Nanobody design against a Verrucomicrobiota carrier domain-containing protein

Target sequence: MTTPTKGKTETVRRLILATLPEATGDNPPIFGAGAPLDSLGLVNFLADLEYRLTEELGREIVLASDRAMSQGRSPFRDVASLTDYIVELLAE

Starting nanobody, numbered sequentially along the chain: EVQLVESGGGLVQTGDSLRLSCAASGSTGIILLMAWFRQAPGKQRELVARVTYRGSTAYADFAKVRFTISRDTAKQTVYLQMSSLRPEDTAVYYCAVLDAFGSYWGQGTQVTVSS

Modelled complex:
Amino acid sequence: MTTPTKGKTETVRRLILATLPEATGDNPPIFGAGAPLDSLGLVNFLADLEYRLTEELGREIVLASDRAMSQGRSPFRDVASLTDYIVELLAE
Amino acid sequence: EVQLVESGGGLVQTGDSLRLSCAASGSTGIILLMAWFRQAPGKQRELVARVTYRGSTAYADFAKVRFTISRDTAKQTVYLQMSSLRPEDTAVYYCAVLDAFGSYWGQGTQVTVSS
Repeated sequence: MTTPTKGKTETVRRLILATLPEATGDNPPIFGAGAPLDSLGLVNFLADLEYRLTEELGREIVLASDRAMSQGRSPFRDVASLTDYIVELLAE
Repeated sequence: EVQLVESGGGLVQTGDSLRLSCAASGSTGIILLMAWFRQAPGKQRELVARVTYRGSTAYADFAKVRFTISRDTAKQTVYLQMSSLRPEDTAVYYCAVLDAFGSYWGQGTQVTVSS
């Protein structure tokens, strides 16, 4: 039985926010102008998030994927974009 | 801005080896992923191989045995070692990189494998 997209989205968003506890608001920024992480911080965040996703979902997830290259915008800029990107990765 | 310079393409014969190089330059953040894609005439661009900032690799099925991707992080350079080349490997090979801001693509280097 597949998990409904809404439930999967909520789970992914929760894990992102757990990894980035400074975040506030409806769509917190992650990287870029006004965001809490610099490049090194982003690398550490992605590694931590990959670990959390693997533990929660029982499958290895690689966030720095060629799938991110098929999009016009970086998926790493904010929580909403990253949530959508991860949900798409999981549907593979 | 990240700029990409590919080299190493050319005309070779079936069975030959060839090494492609792609140097990334420019002042942005940490490069998260470097990859090679290829596009043969009349075909869609397809992934050949990619390597992440943590060293994780993935290959297209056609490349798994014959091609090896590697990365020199200090030089911000990615390589594609191609062995046992076949005419069906004839294509323009594109270097691509991903950073936190987005993706960047090289101009491509032609690889032609004659029978």

All structures and effects on binding here are a model's predictions, presumably reasonable but not measured.

Trial 1. Problem: Binder L32 rests on target L46 and F76, L33 on target S65 and M69, and A96 on target M69. What do L32->F, L33->T and A96->K do? Solution: Predicted affinity is much lower. F32 adds target L42 and V43, and T33 and K96 hydrogen-bond to the target backbone, but binder I30, F37 and L98 lose contacts. Polar groups may suit the greasy M69 region poorly.

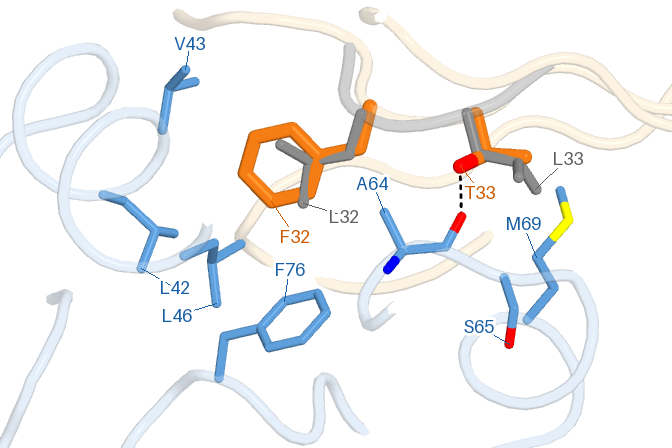
L32->F and L33->T near target L46, M69 and F76, with old side chains gray, new ones orange and target residues blue. Here and below, any dashes link polar atoms that lie close in one sampled model; only those that persist from model to model count as bonds in the text.

Trial 2. Problem: Binder L33 meets target S65 and M69, T52 grazes target V62 and A64, and Y53 lies against target V43 and A64. How do L33->F, T52->I and Y53->R fare? Solution: They give much lower predicted affinity. F33 spreads across target A64 to D66, I52 meets target V62, and R53 keeps only target V43. Binder L32 leaves target L46. Crowding, or charge beside a hydrophobic residue, could be responsible.

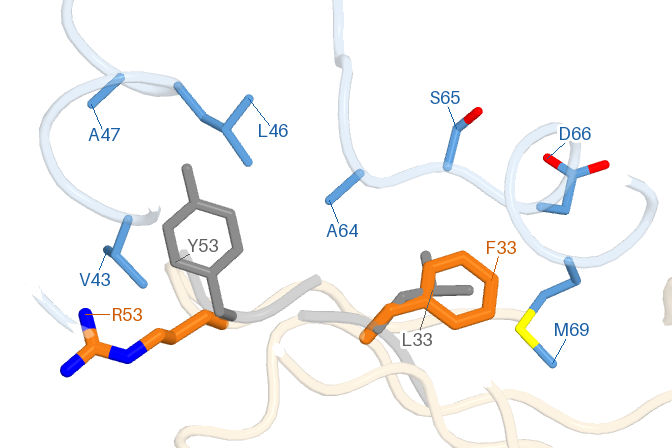
L33->F and Y53->R near target V43, A64 and M69.

Trial 3. Problem: Binder S103 sits against target M69. What follows from S103->M? Solution: Predicted affinity falls sharply. The model cannot place the binder reliably, perhaps because methionine needs more room than this position offers.

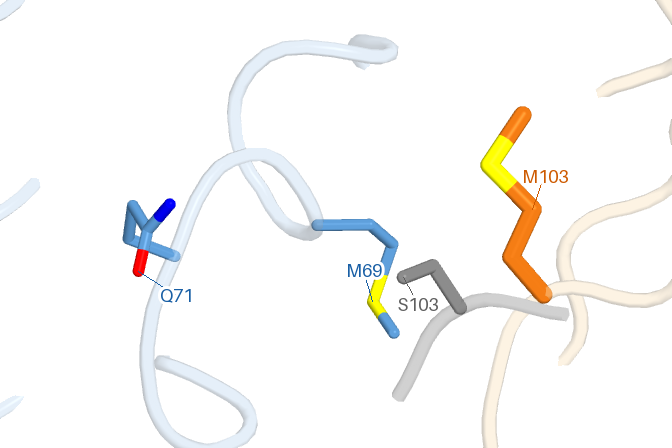
S103->M near target M69 and Q71.

Trial 4. Problem: Binder V97 only brushes target M69. Does V97->I matter? Solution: Predicted affinity is essentially unchanged, and the starting design remains the running best. I97 is equally peripheral, which probably explains the indifference.

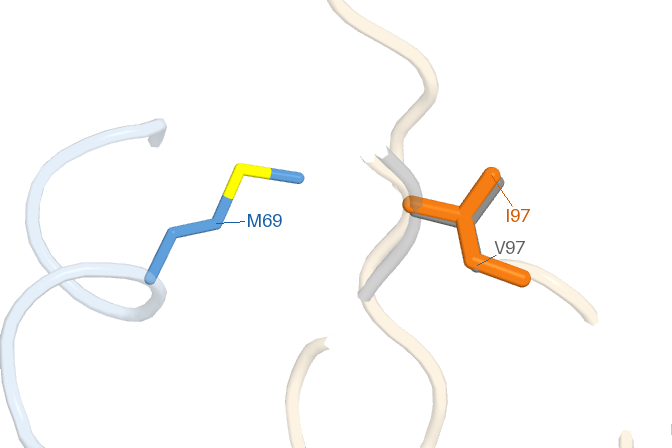
V97->I near target M69.

Trial 5. Problem: Binder G29 grazes target S39, Y53 contacts target V43 and A64, and D99 skims target F76. What about G29->L, Y53->F and D99->L? Solution: Predicted affinity is higher, and this becomes the running best. L29 reaches target F31, F53 keeps target V43, and L99 has no lasting contact. Binder L98 gains target A64, while L32 loses target L46. Covering F31 plausibly helps, though no mutation is isolated.

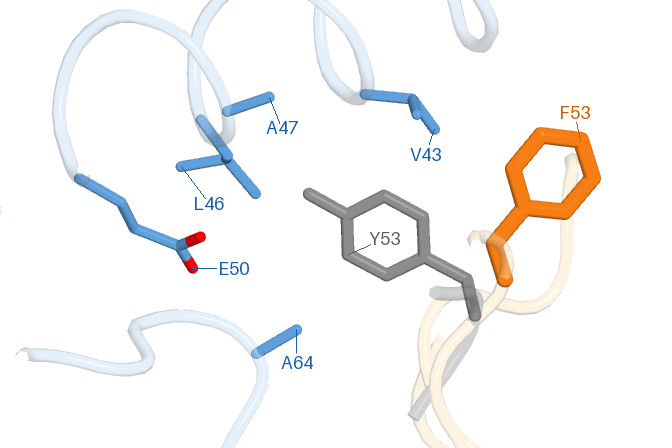
Y53->F near target V43 and A64.

Trial 6. Problem: Binder L98 nestles among target A64, A68, M69 and F76, and F101 lies on target F31, G32 and R77. How do L98->R and F101->N perform? Solution: The result is much lower predicted affinity. The binder shifts, R98 hydrogen-bonds to target S74, and N101 only brushes target F31. Arginine's withdrawal from the hydrophobic patch is a likely cost.

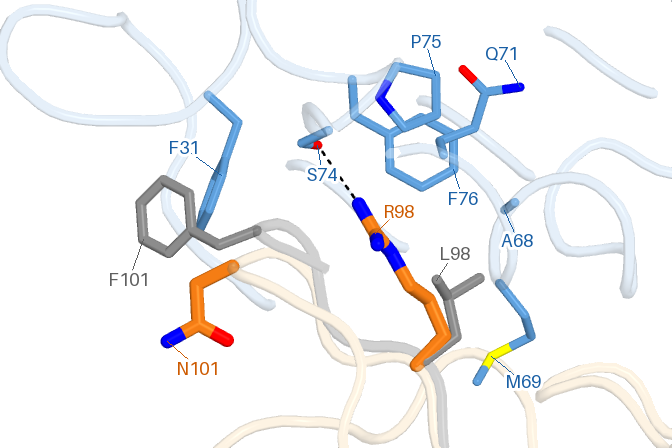
L98->R and F101->N near target F31, S74 and F76.

Trial 7. Problem: Binder L33 touches target S65 and M69, and F101 covers target F31, G32 and R77. What comes of L33->M with F101->D? Solution: The pair gives higher predicted affinity and joins the running best. M33 meets target A64, D66 and M69, while D101 makes only glancing contacts. Binder L32 regains target L46, and R50 and T52 meet target D66 and A64, respectively. Flexible methionine may seat the binder better, but either mutation could contribute.

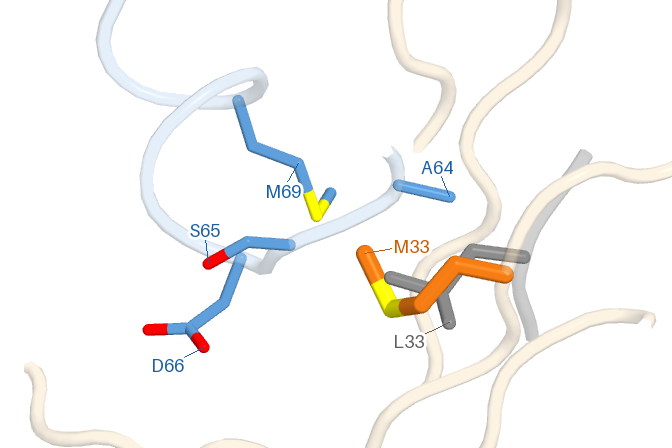
L33->M near target A64, D66 and M69.

Trial 8. Problem: Binder L98 now contacts target A64, A68 and F76. What does L98->I change? Solution: Predicted affinity is lower. I98 touches target A68 and M69 but loses A64 and F76, suggesting that branching near the backbone fits less well.

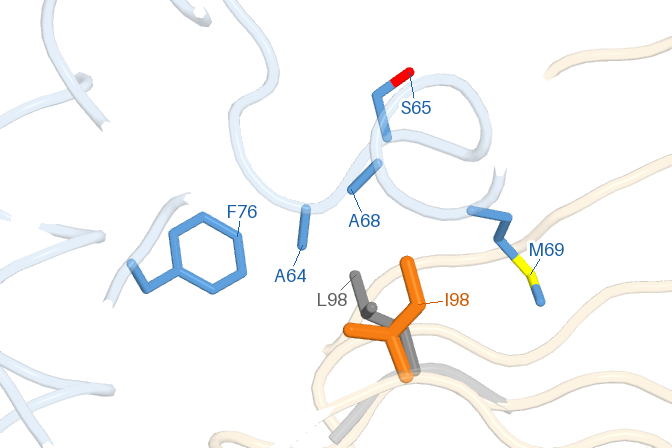
L98->I near target A64, A68, M69 and F76.

Trial 9. Problem: Binder A100 rests on target F31, and its backbone hydrogen-bonds to target S74. What happens with A100->G? Solution: Predicted affinity is higher, so G100 enters the running best. It keeps the hydrogen bond and gives up F31. The contacts do not explain the gain, though glycine might relieve loop strain.

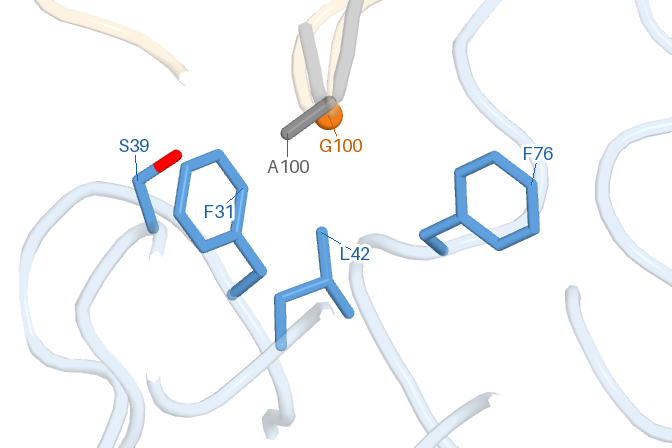
A100->G near target F31, S39 and L42.

Trial 10. Problem: Binder M33 lies on target A64 and M69, and F53 on target V43. How do M33->E and F53->Y compare? Solution: Much lower affinity is predicted. Y53 regains target A64, and E33 hydrogen-bonds to the backbone of target D66 but approaches its negative side chain. Repulsion probably outweighs the added contacts.

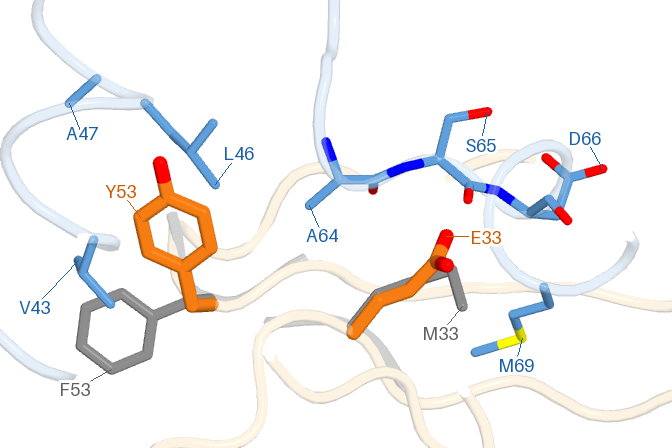
M33->E and F53->Y near target V43, A64 and D66.

Trial 11. Problem: Binder R54 touches target A47 and forms a salt bridge with target E50, while L98 meets target A64, A68 and F76. What do R54->L and L98->M bring? Solution: They lower predicted affinity. M98 keeps leucine's partners, whereas L54 scarcely reaches E50. The lost salt bridge is the likelier cause, though neither mutation is tested alone.

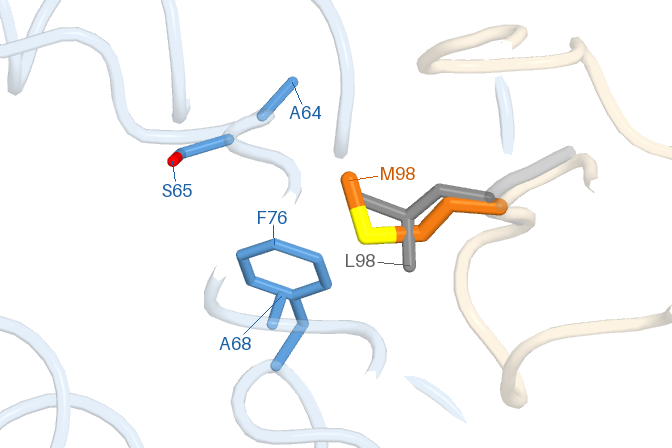
L98->M near target A64, A68 and F76.

Trial 12. Problem: Binder D101 grazes target F31 and S74. Does D101->S make a difference? Solution: Predicted affinity comes out lower. S101 grazes the same residues, but binder L29 loses target F31, and I30 loses target V43 and its hydrogen bond to target S39. Aspartate may support the neighbouring loop indirectly.

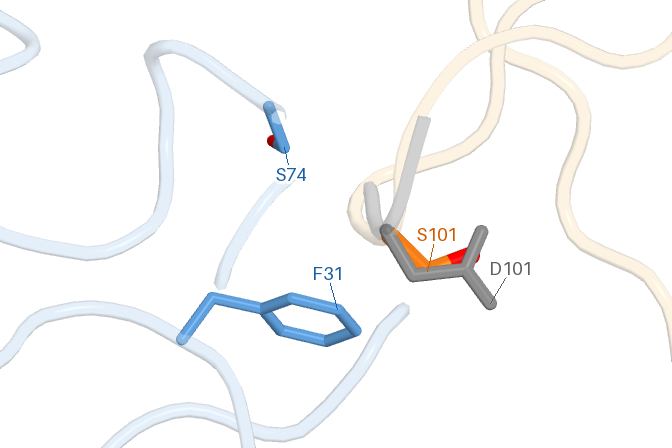
D101->S near target F31 and S74.

Trial 13. Problem: Binder G100 hydrogen-bonds through its backbone to target S74. What is the effect of G100->M? Solution: Predicted affinity is far lower. M100 keeps that bond and adds target F31, S39 and L42. Since glycine also outperforms alanine, a side chain here probably causes crowding or strain.

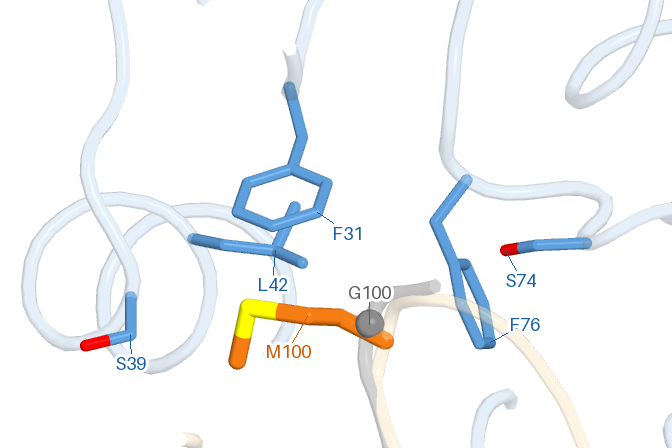
G100->M near target F31, S39, L42 and S74.

Trial 14. Problem: Binder L29 contacts target F31, R54 meets target A47 and E50, and V97 brushes target M69. Where do L29->Y, R54->K and V97->T lead? Solution: Predicted affinity stays about level, and the running best stands. Y29 covers target F31 and S39, K54 retains the E50 salt bridge, and T97 remains peripheral. The important chemistry appears preserved.

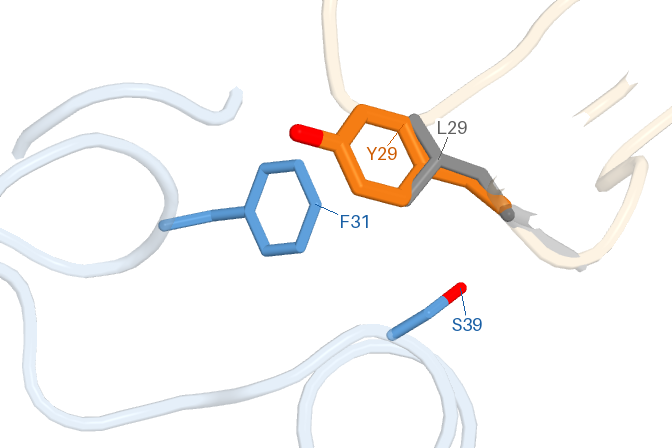
L29->Y near target F31 and S39.

Trial 15. Problem: Binder R50 skims target V62, A64 and D66, F53 rests on target V43, and S56 grazes target V62. What about R50->N, F53->W and S56->T? Solution: There is little change in predicted affinity, and none is carried forward. W53 adds target A64, N50 and T56 stay marginal, and binder W105 loses target M69. Position 53 seems to tolerate different aromatic rings.

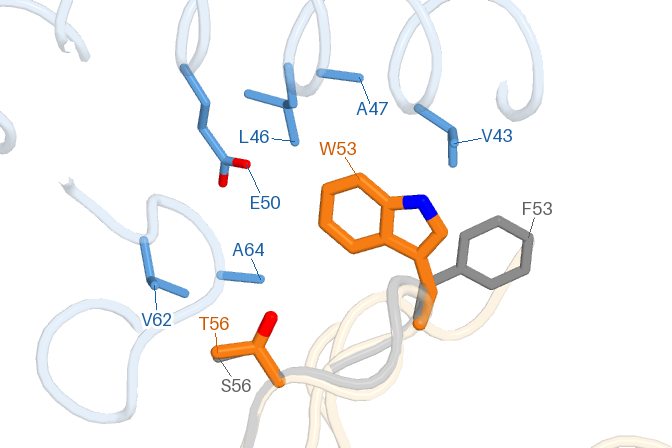
F53->W and S56->T near target V43, V62 and A64.

Trial 16. Problem: Binder I30 lies against target S39, L40 and V43, with a backbone hydrogen bond to S39. Binder L99 brushes target F76, and D101 brushes target F31 and S74. What do I30->S, L99->Y and D101->Q do? Solution: Predicted affinity is much lower. No dependable binding arrangement emerges. Losing isoleucine's hydrophobic anchor is a plausible cause, though the other mutations may contribute.

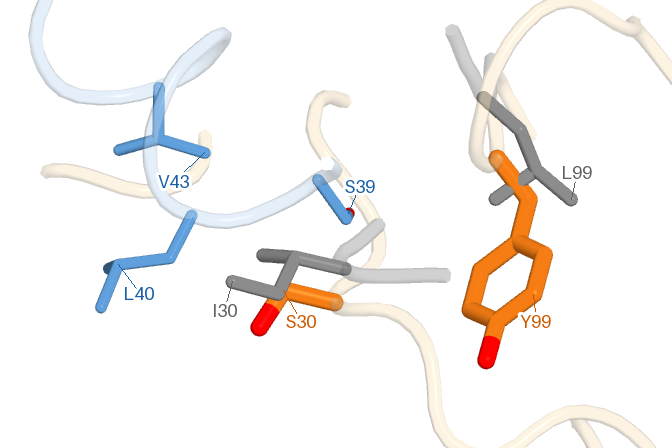
I30->S and L99->Y, laid onto the earlier design's pose, near target S39, L40 and V43.

Trial 17. Problem: Binder L32 contacts target L46 and F76, M33 contacts target A64 and M69, and Y104 grazes target M69. How do L32->V, M33->W and Y104->M turn out? Solution: Far lower affinity is predicted. The binder moves, V32 meets only target V43, W33 extends to target L63 and F76, and M104 has no stable partner. Tryptophan's bulk and valine's shorter reach may both disturb the fit.

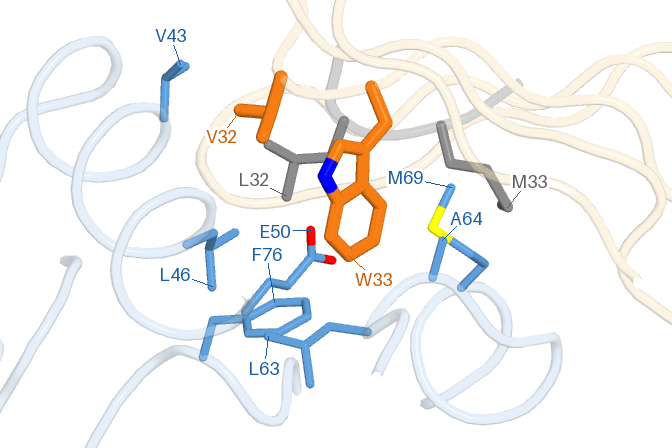
L32->V and M33->W near target V43, L46, M69 and F76.

The best design overall comes from trial 9 and carries G29->L, L33->M, Y53->F, D99->L, A100->G and F101->D. Its predicted affinity is much higher than the starting design's, and its interface is modelled with confidence.

Final sequence: EVQLVESGGGLVQTGDSLRLSCAASGSTLIILMMAWFRQAPGKQRELVARVTFRGSTAYADFAKVRFTISRDTAKQTVYLQMSSLRPEDTAVYYCAVLLGDGSYWGQGTQVTVSS

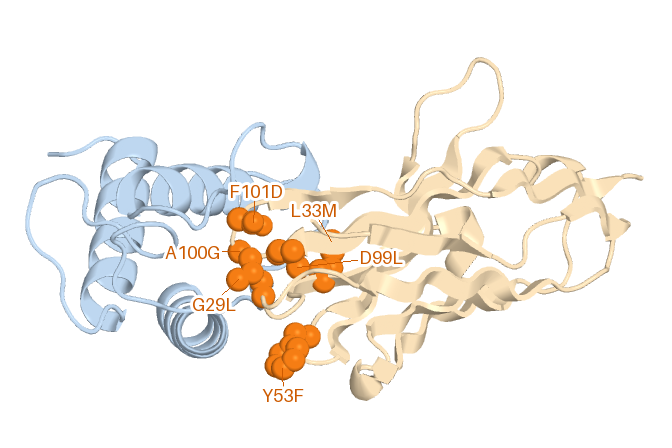
The final complex, with the target pale blue, the binder pale orange and side chains that differ from the start as orange spheres.

The predictions favor a hydrophobic core of well-fitted side chains: binder I30 against target L40 and V43, L32 against target L46 and F76, M33 against target A64 and M69, and L98 against target A64, A68 and F76. Binder F37, W105 and a small S103 also surround target M69.

Around that core, they favor leucine or tyrosine at binder position 29 over target F31, an aromatic ring at 53 over target V43, and a positive charge at 54 facing target E50. Glycine is preferred at 100 and aspartate over serine at 101, with backbone hydrogen bonds from binder I30 to target S39 and G100 to target S74.

They disfavor bulk at binder positions 100 and 103 and isoleucine at 98. From combined mutations, they also suggest avoiding large rings at 33, negative charge beside target D66, and polar replacements in the core. Extra contacts alone do not ensure higher predicted affinity.